Mutating an antibody Fv against a bacterial ArsR family regulator

The target was a putative bacterial transcriptional regulator of the ArsR family. Its binding site was mostly helical, with smaller contributions from strands and a loop.

Target sequence: MTATTDPSAAPECVHPEAVERVVRNAPAPAEVATVAALFKLLGDPTRARLLYALLEAGELCVCDLAAATGTSETTVSQALRLLRGADVVDGRREGRNVFYRLADSHVRMLLEVSRTHVSHPTGLEPR

Starting Fv: VH: QVQLQQSGAELVRPGTSVKISCKASGYTFTDHAMGWVKQRPGHGLEWIGDIHPFFGRTNYNEKFKGKATLTADTSSSTAYMQLSSLTSEDSAVYFCATENGELDYWGQGTTLTVSS VL: DIQMTQSSSSFSVSLGDRTTITCKASEDISNVLAWFQQKPGNAPRLLISGASTLQTGVPSRFSGSGSGKDYTLSITSLQTEDVATYYCQQFYDDLLTFGGGTKLEIK

Computed backbone of the complex, before any changes:
Amino acid sequence: MTATTDPSAAPECVHPEAVERVVRNAPAPAEVATVAALFKLLGDPTRARLLYALLEAGELCVCDLAAATGTSETTVSQALRLLRGADVVDGRREGRNVFYRLADSHVRMLLEVSRTHVSHPTGLEPR
Amino acid sequence: QVQLQQSGAELVRPGTSVKISCKASGYTFTDHAMGWVKQRPGHGLEWIGDIHPFFGRTNYNEKFKGKATLTADTSSSTAYMQLSSLTSEDSAVYFCATENGELDYWGQGTTLTVSS
Amino acid sequence: DIQMTQSSSSFSVSLGDRTTITCKASEDISNVLAWFQQKPGNAPRLLISGASTLQTGVPSRFSGSGSGKDYTLSITSLQTEDVATYYCQQFYDDLLTFGGGTKLEIK
């Protein structure tokens, strides 16, 4: 990695060693696409409300989710199908009911961190 | 305008396989699951299964496990259903449809005729 | 698996009359149900979501109602373009199922 030595031009790279490290360690394009798709899926307010209800309660059926979030059962069922298709939630059948929960600890961590981040009083992250 | 354009009618022999395509346009292909439905005269509508076109997760009606294989190609916004070991019972019209619980926007249907 | 039963396979009705089509689920599906219209040679068309929510572009003479296991599709002032087969579909379960269909014909 080399930088230009032309003193009359703006520097092309300020930290060439860091740039090289980033390029060398970049996640695969498919991984980046998956991460982006996950954030797009989580970016709907209705789906977010359902996910935070599941985070709080552990698991809930469609009726309970609808009651807890003030959302129709149809809307809840539609959201859950989409979330399950992306492995964000999982369903467990018990008798006549299906109980939904967050699929794994990474989903729980994302929801917790996101809540912490947006809880700052003014909007910009303190640094 | 949401549009699902399916591949054309197929006339095939028993024991072969066929792959039906469903090309999507007018929406973000990766935002919705794609469902597949079989319709035979006198048998109404049967849900075959669905696929999430980005995450690849499939759900199948047990009746069609081993018969149908669902795939998707995000680069071409196209979903596929392969039917294997064809018999006369597989002769039907097959539909793709966007799935958000209900089957919202439907393709035009692909007629499959399996005859000896 | 949730079975959907449409008890009548066909009706003959007069133009301008009111008609109802019924659909019964084997389990409580909490209004997580859709109604479809299918004309010969065409794909099904979504009419109603959530048991009662009319889809954009569907004439207001169509309505849906019901709860629990029992649901109805109503058509007031039947028109010639309403001649079709009507299906209910549940999406409460992850395995989607349809009713057997009800064909409307004009007398």

HC and LC denote the antibody's heavy and light chains, each numbered sequentially, and residues without either label belong to the target. All structures were modelled, and every verdict on binding came from a computed assessment of the interface, not from an experiment. Each candidate added one mutation to the current lead, initially the starting Fv, and was compared with it.

The first candidate carried HC p.Thr28Pro in CDR-H1, where threonine had no stable contact with the target. The mutation was predicted to be neutral and was not kept. Proline made no lasting contact either, suggesting that this position lay outside the working interface.

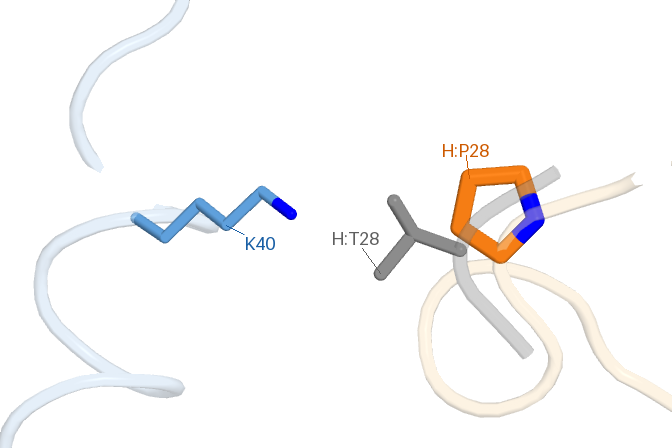
HC p.Thr28Pro is shown with target Lys40, with the old side chain gray, the new one orange and target residues blue, as in all close-ups. The close-ups each come from a single predicted structure, whose polar contacts are dashed; some don't hold up in repeat predictions, and the text doesn't count them.

LC p.Leu96Pro replaced a CDR-L3 leucine that rested against Arg81. Predicted affinity decreased, and the lead stayed unchanged. The complex could not be modelled reliably, so the cause was uncertain, but proline restricts the backbone and could have distorted the loop.

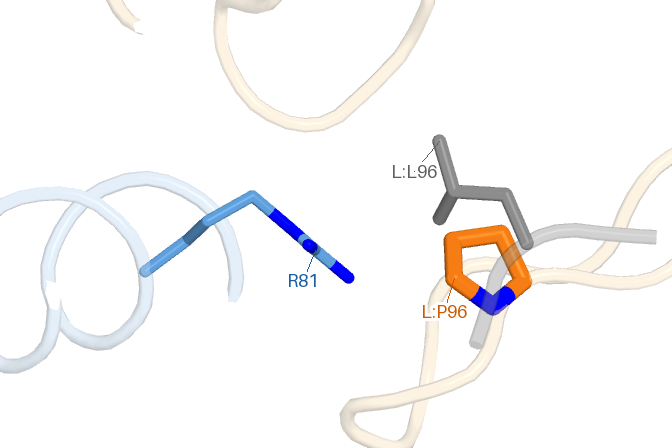
LC p.Leu96Pro is shown with target Arg81.

HC p.Ala33Leu enlarged a CDR-H1 residue that made no consistent target contact. This was predicted to be beneficial, and the candidate became the current lead. Leucine reached Arg81 and Leu82, probably filling space that alanine left empty. Arginine's stem is hydrocarbon, so it can offer a packing surface despite its charged tip.

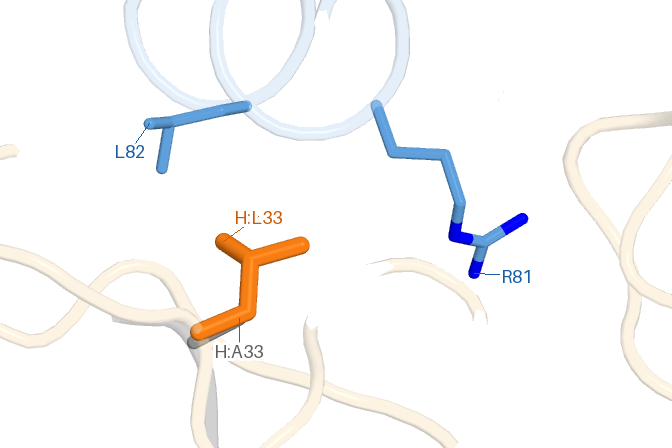
HC p.Ala33Leu is shown with target Arg81 and Leu82.

In CDR-H2, HC p.Phe55Leu removed a ring that lay against Ala37, Leu38 and Ala86. Predicted affinity fell sharply, ruling the candidate out. No dependable binding arrangement emerged, although a plausible explanation was that leucine covered this nonpolar patch less well than a broad, flat ring.

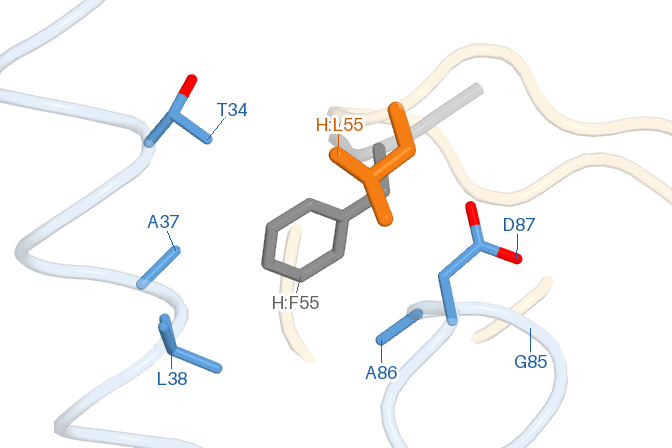
HC p.Phe55Leu is shown with target Thr34, Ala37, Leu38 and Gly85 to Asp87.

LC p.Phe91Leu altered a CDR-L3 residue whose ring touched Thr74 and Gln78. The prediction was deleterious, so phenylalanine stayed. Leucine gave up that packing and formed a backbone hydrogen bond to Ser77, while HC Asn100 lost its hold on Gln78. The branched side chain may have fitted awkwardly here, though the contacts alone did not establish why.

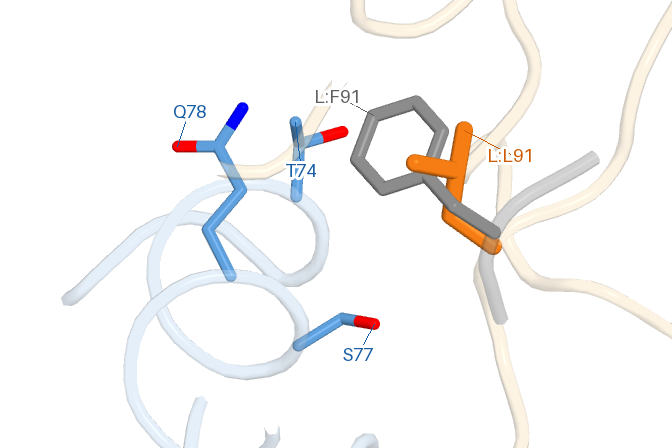
LC p.Phe91Leu is shown with target Thr74, Ser77 and Gln78.

HC p.Phe55Tyr added a hydroxyl to the ring facing Ala37, Leu38 and Ala86. Predicted affinity was essentially unchanged, and the lead was retained. Tyrosine packed only against Ala86, HC Leu33 slipped off Leu82, and LC Leu95 gained a backbone hydrogen bond to Arg81. Set beside the leucine result, this suggested that aromatic shape mattered at this position.

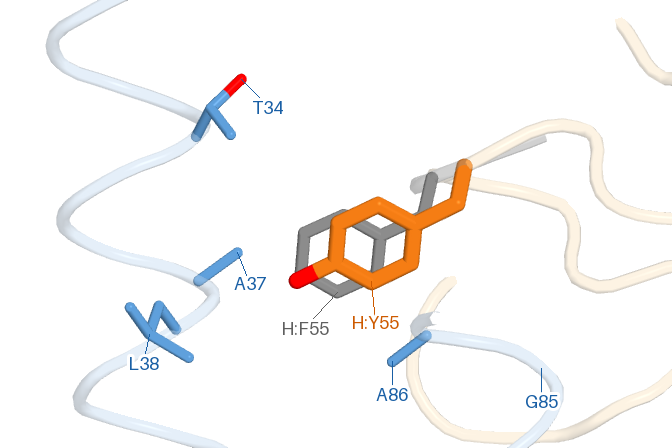
HC p.Phe55Tyr is shown with target Thr34, Ala37, Leu38, Gly85 and Ala86.

LC p.Ser30Tyr replaced a CDR-L1 serine that touched and hydrogen-bonded to Glu73. Predicted affinity increased, and the mutation joined HC Leu33 in the lead. Tyrosine lost the hydrogen bond but spread across Cys63 and Glu73. LC Tyr92 also gained a hydrogen bond to the Cys63 backbone, and LC Leu95 a backbone bond to Arg81. Broader coverage probably outweighed the lost polar contact.

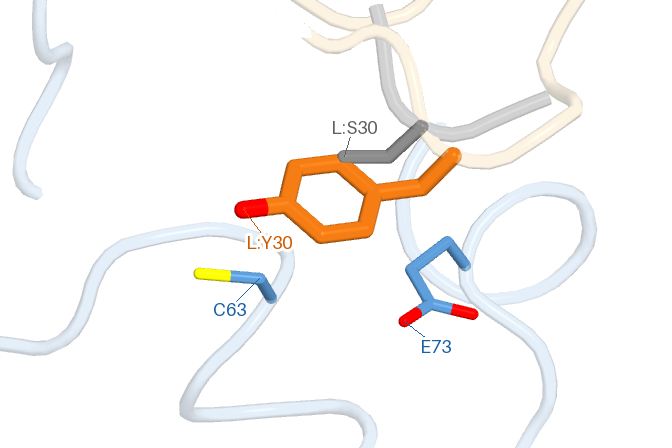
LC p.Ser30Tyr is shown with target Cys63 and Glu73.

Nearby, LC p.Val32Ser changed a valine nestled against Glu73 and Thr74. It was predicted to be strongly deleterious and was discarded. Serine only grazed Glu73, Thr74 and Ser77, and backbone hydrogen bonds from LC Tyr92 to Ser77 and LC Leu95 to Arg81 disappeared. Valine's compact nonpolar bulk had probably helped seat the light chain.

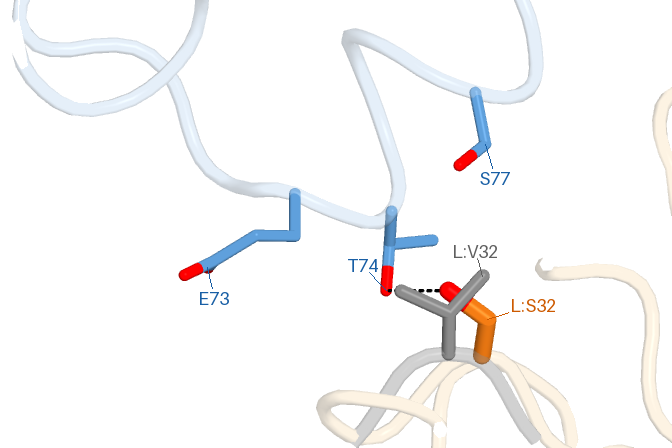
LC p.Val32Ser is shown with target Glu73, Thr74 and Ser77.

HC p.Arg57Gly removed a well-connected CDR-H2 side chain. The arginine formed salt bridges with Asp87 and Asp90, packed against Arg84 and Gly85, and hydrogen-bonded to the Arg84 backbone, while lying near that residue's positive charge. The mutation was predicted to be beneficial and was carried forward. Glycine made a hydrogen bond with Gly85, backbone to backbone, while HC Phe55 gained contact with Leu38, and LC Asp93 and LC Asp94 with Val98. Relief of charge repulsion and a closer backbone approach may have been worth more than the salt bridges.

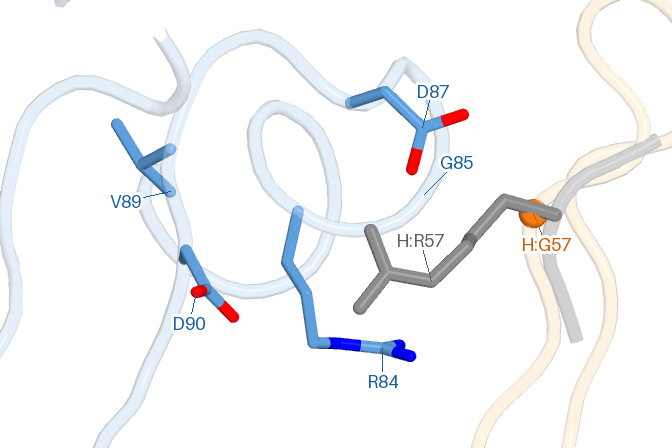
HC p.Arg57Gly is shown with target Arg84, Gly85, Asp87, Val89 and Asp90.

HC p.Asp50Glu lengthened a CDR-H2 acid that by then only brushed Arg81. The predicted effect was neutral, leaving the lead in place. Glutamate formed a salt bridge with Arg81, but HC Glu99 lost its own, so one partner apparently just replaced another.

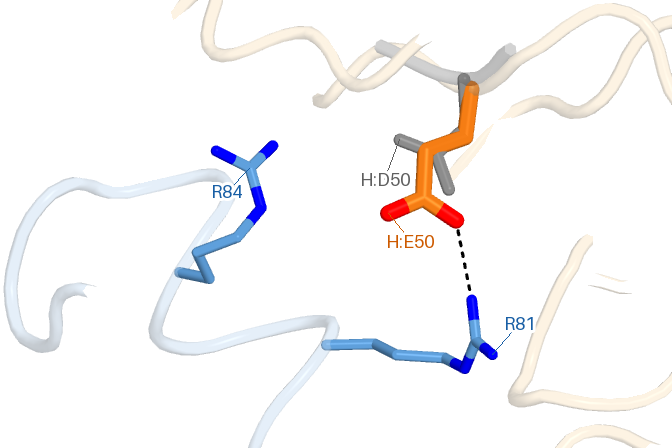
HC p.Asp50Glu is shown with target Arg81 and Arg84.

LC p.Phe91Gly took away the whole side chain resting on Thr74 and Gln78. Predicted affinity held about level, and the mutation was not adopted. Like leucine, glycine made a backbone hydrogen bond to Ser77 and cost the contacts between HC Asn100 and Gln78. New backbone bonds from LC Asn31 to Thr74 and LC Asp93 to Arg93 may have compensated. The ring thus seemed dispensable, although leucine and glycine were tested in different leads.

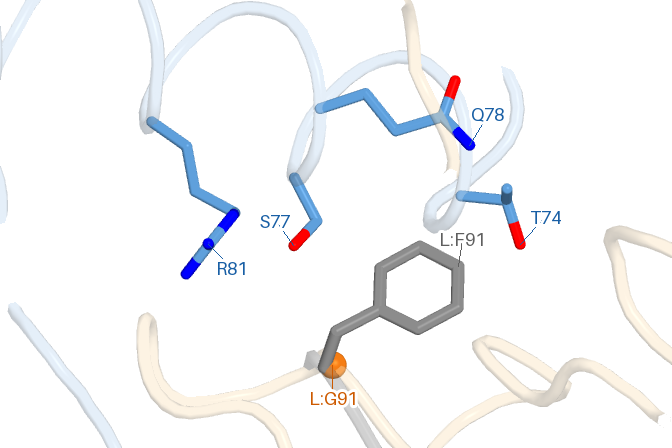
LC p.Phe91Gly is shown with target Thr74, Ser77, Gln78 and Arg81.

LC p.Glu27Tyr exchanged a CDR-L1 glutamate that both packed against Arg96 and formed a salt bridge with it. This was predicted to be neutral, so glutamate remained. Tyrosine preserved the packing without the charge pair, suggesting that the bridge to this target loop added little that a ring could not replace.

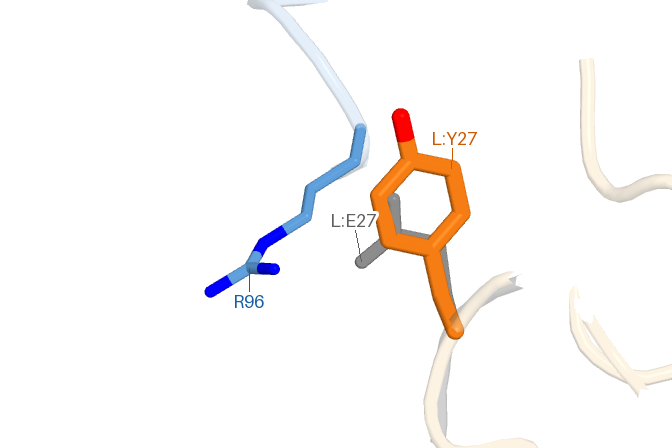
LC p.Glu27Tyr is shown with target Arg96.

HC p.Asp50Ser removed the charge from the residue in marginal contact with Arg81. Predicted affinity barely moved, and the lead stood. Serine made no persistent target contact. With glutamate also tolerated, the position appeared to contribute little in this lead.

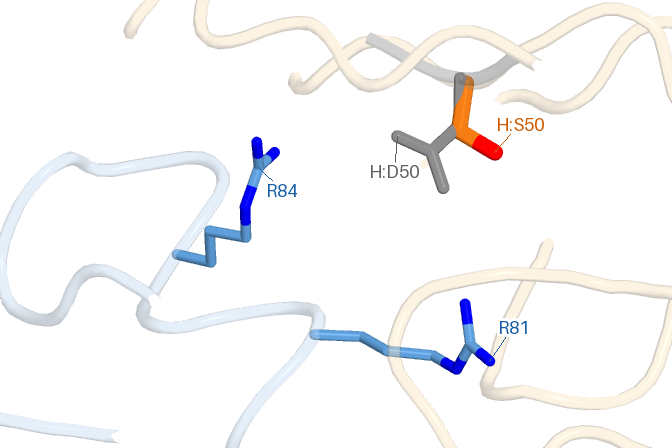
HC p.Asp50Ser is shown with target Arg81 and Arg84.

LC p.Val32Asp put an acid in place of the valine touching Glu73 and Thr74. The candidate was rejected because predicted affinity decreased. Aspartate hydrogen-bonded to Thr74 and Ser77, but LC Tyr30 and LC Tyr92 lost their contacts with Cys63, and the LC Glu27 salt bridge to Arg96 broke. As with serine, a polar group seemed a poor substitute for nonpolar packing.

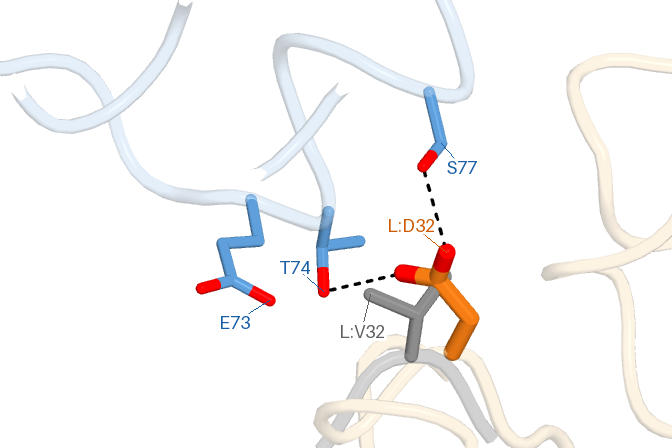
LC p.Val32Asp is shown with target Glu73, Thr74 and Ser77.

HC p.Leu33Phe enlarged the leucine lying against Arg81 and Leu82. Predicted affinity dropped steeply, and leucine was kept. Phenylalanine touched both residues and also Gly85, but the backbone bond between HC Gly57 and Gly85 was lost, as was the contact between HC Phe55 and Leu38. The ring probably overfilled the space and displaced CDR-H2.

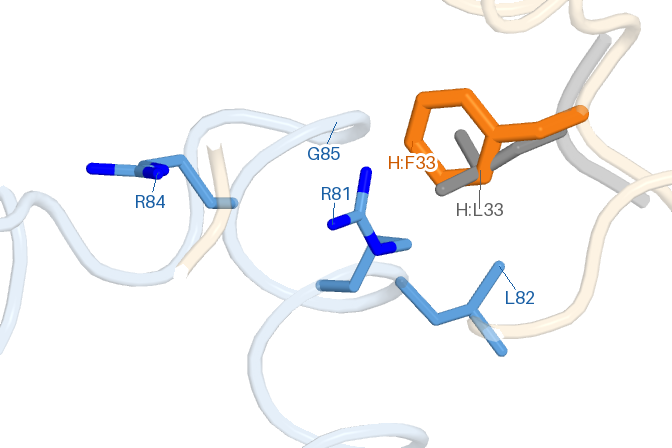
HC p.Leu33Phe is shown with target Arg81, Leu82, Arg84 and Gly85.

The best design combined HC p.Ala33Leu, LC p.Ser30Tyr and HC p.Arg57Gly. Its interface was modelled with confidence, and its predicted affinity was far above that of the starting Fv.

Final Fv: VH: QVQLQQSGAELVRPGTSVKISCKASGYTFTDHLMGWVKQRPGHGLEWIGDIHPFFGGTNYNEKFKGKATLTADTSSSTAYMQLSSLTSEDSAVYFCATENGELDYWGQGTTLTVSS VL: DIQMTQSSSSFSVSLGDRTTITCKASEDIYNVLAWFQQKPGNAPRLLISGASTLQTGVPSRFSGSGSGKDYTLSITSLQTEDVATYYCQQFYDDLLTFGGGTKLEIK

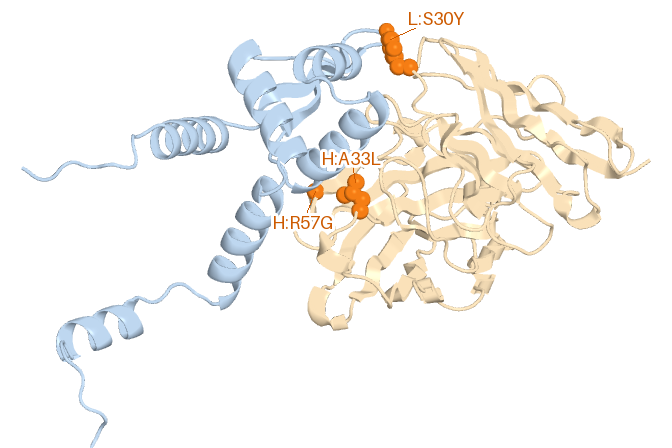
The whole final complex is shown with the target pale blue, the binder pale orange and the side chains that differ from the start as orange spheres.

Overall, the predictions favored well-fitted packing over additional charge pairs. The heavy chain did best with a medium aliphatic side chain at HC 33 against Arg81 and Leu82, an aromatic ring at HC 55 over Ala37, Leu38 and Ala86, and glycine at HC 57 beside Gly85. The light chain did best with tyrosine at LC 30 over Cys63 and Glu73, valine at LC 32 against Glu73 and Thr74, and leucine at LC 96 against Arg81. That arginine was central to the modelled interface, also engaging HC Glu99 and the CDR-L3 backbone, whereas the acids at HC 50 and LC 27 were replaceable. The predictions argued against phenylalanine at HC 33, leucine at HC 55 or LC 91, polar residues at LC 32 and proline at LC 96.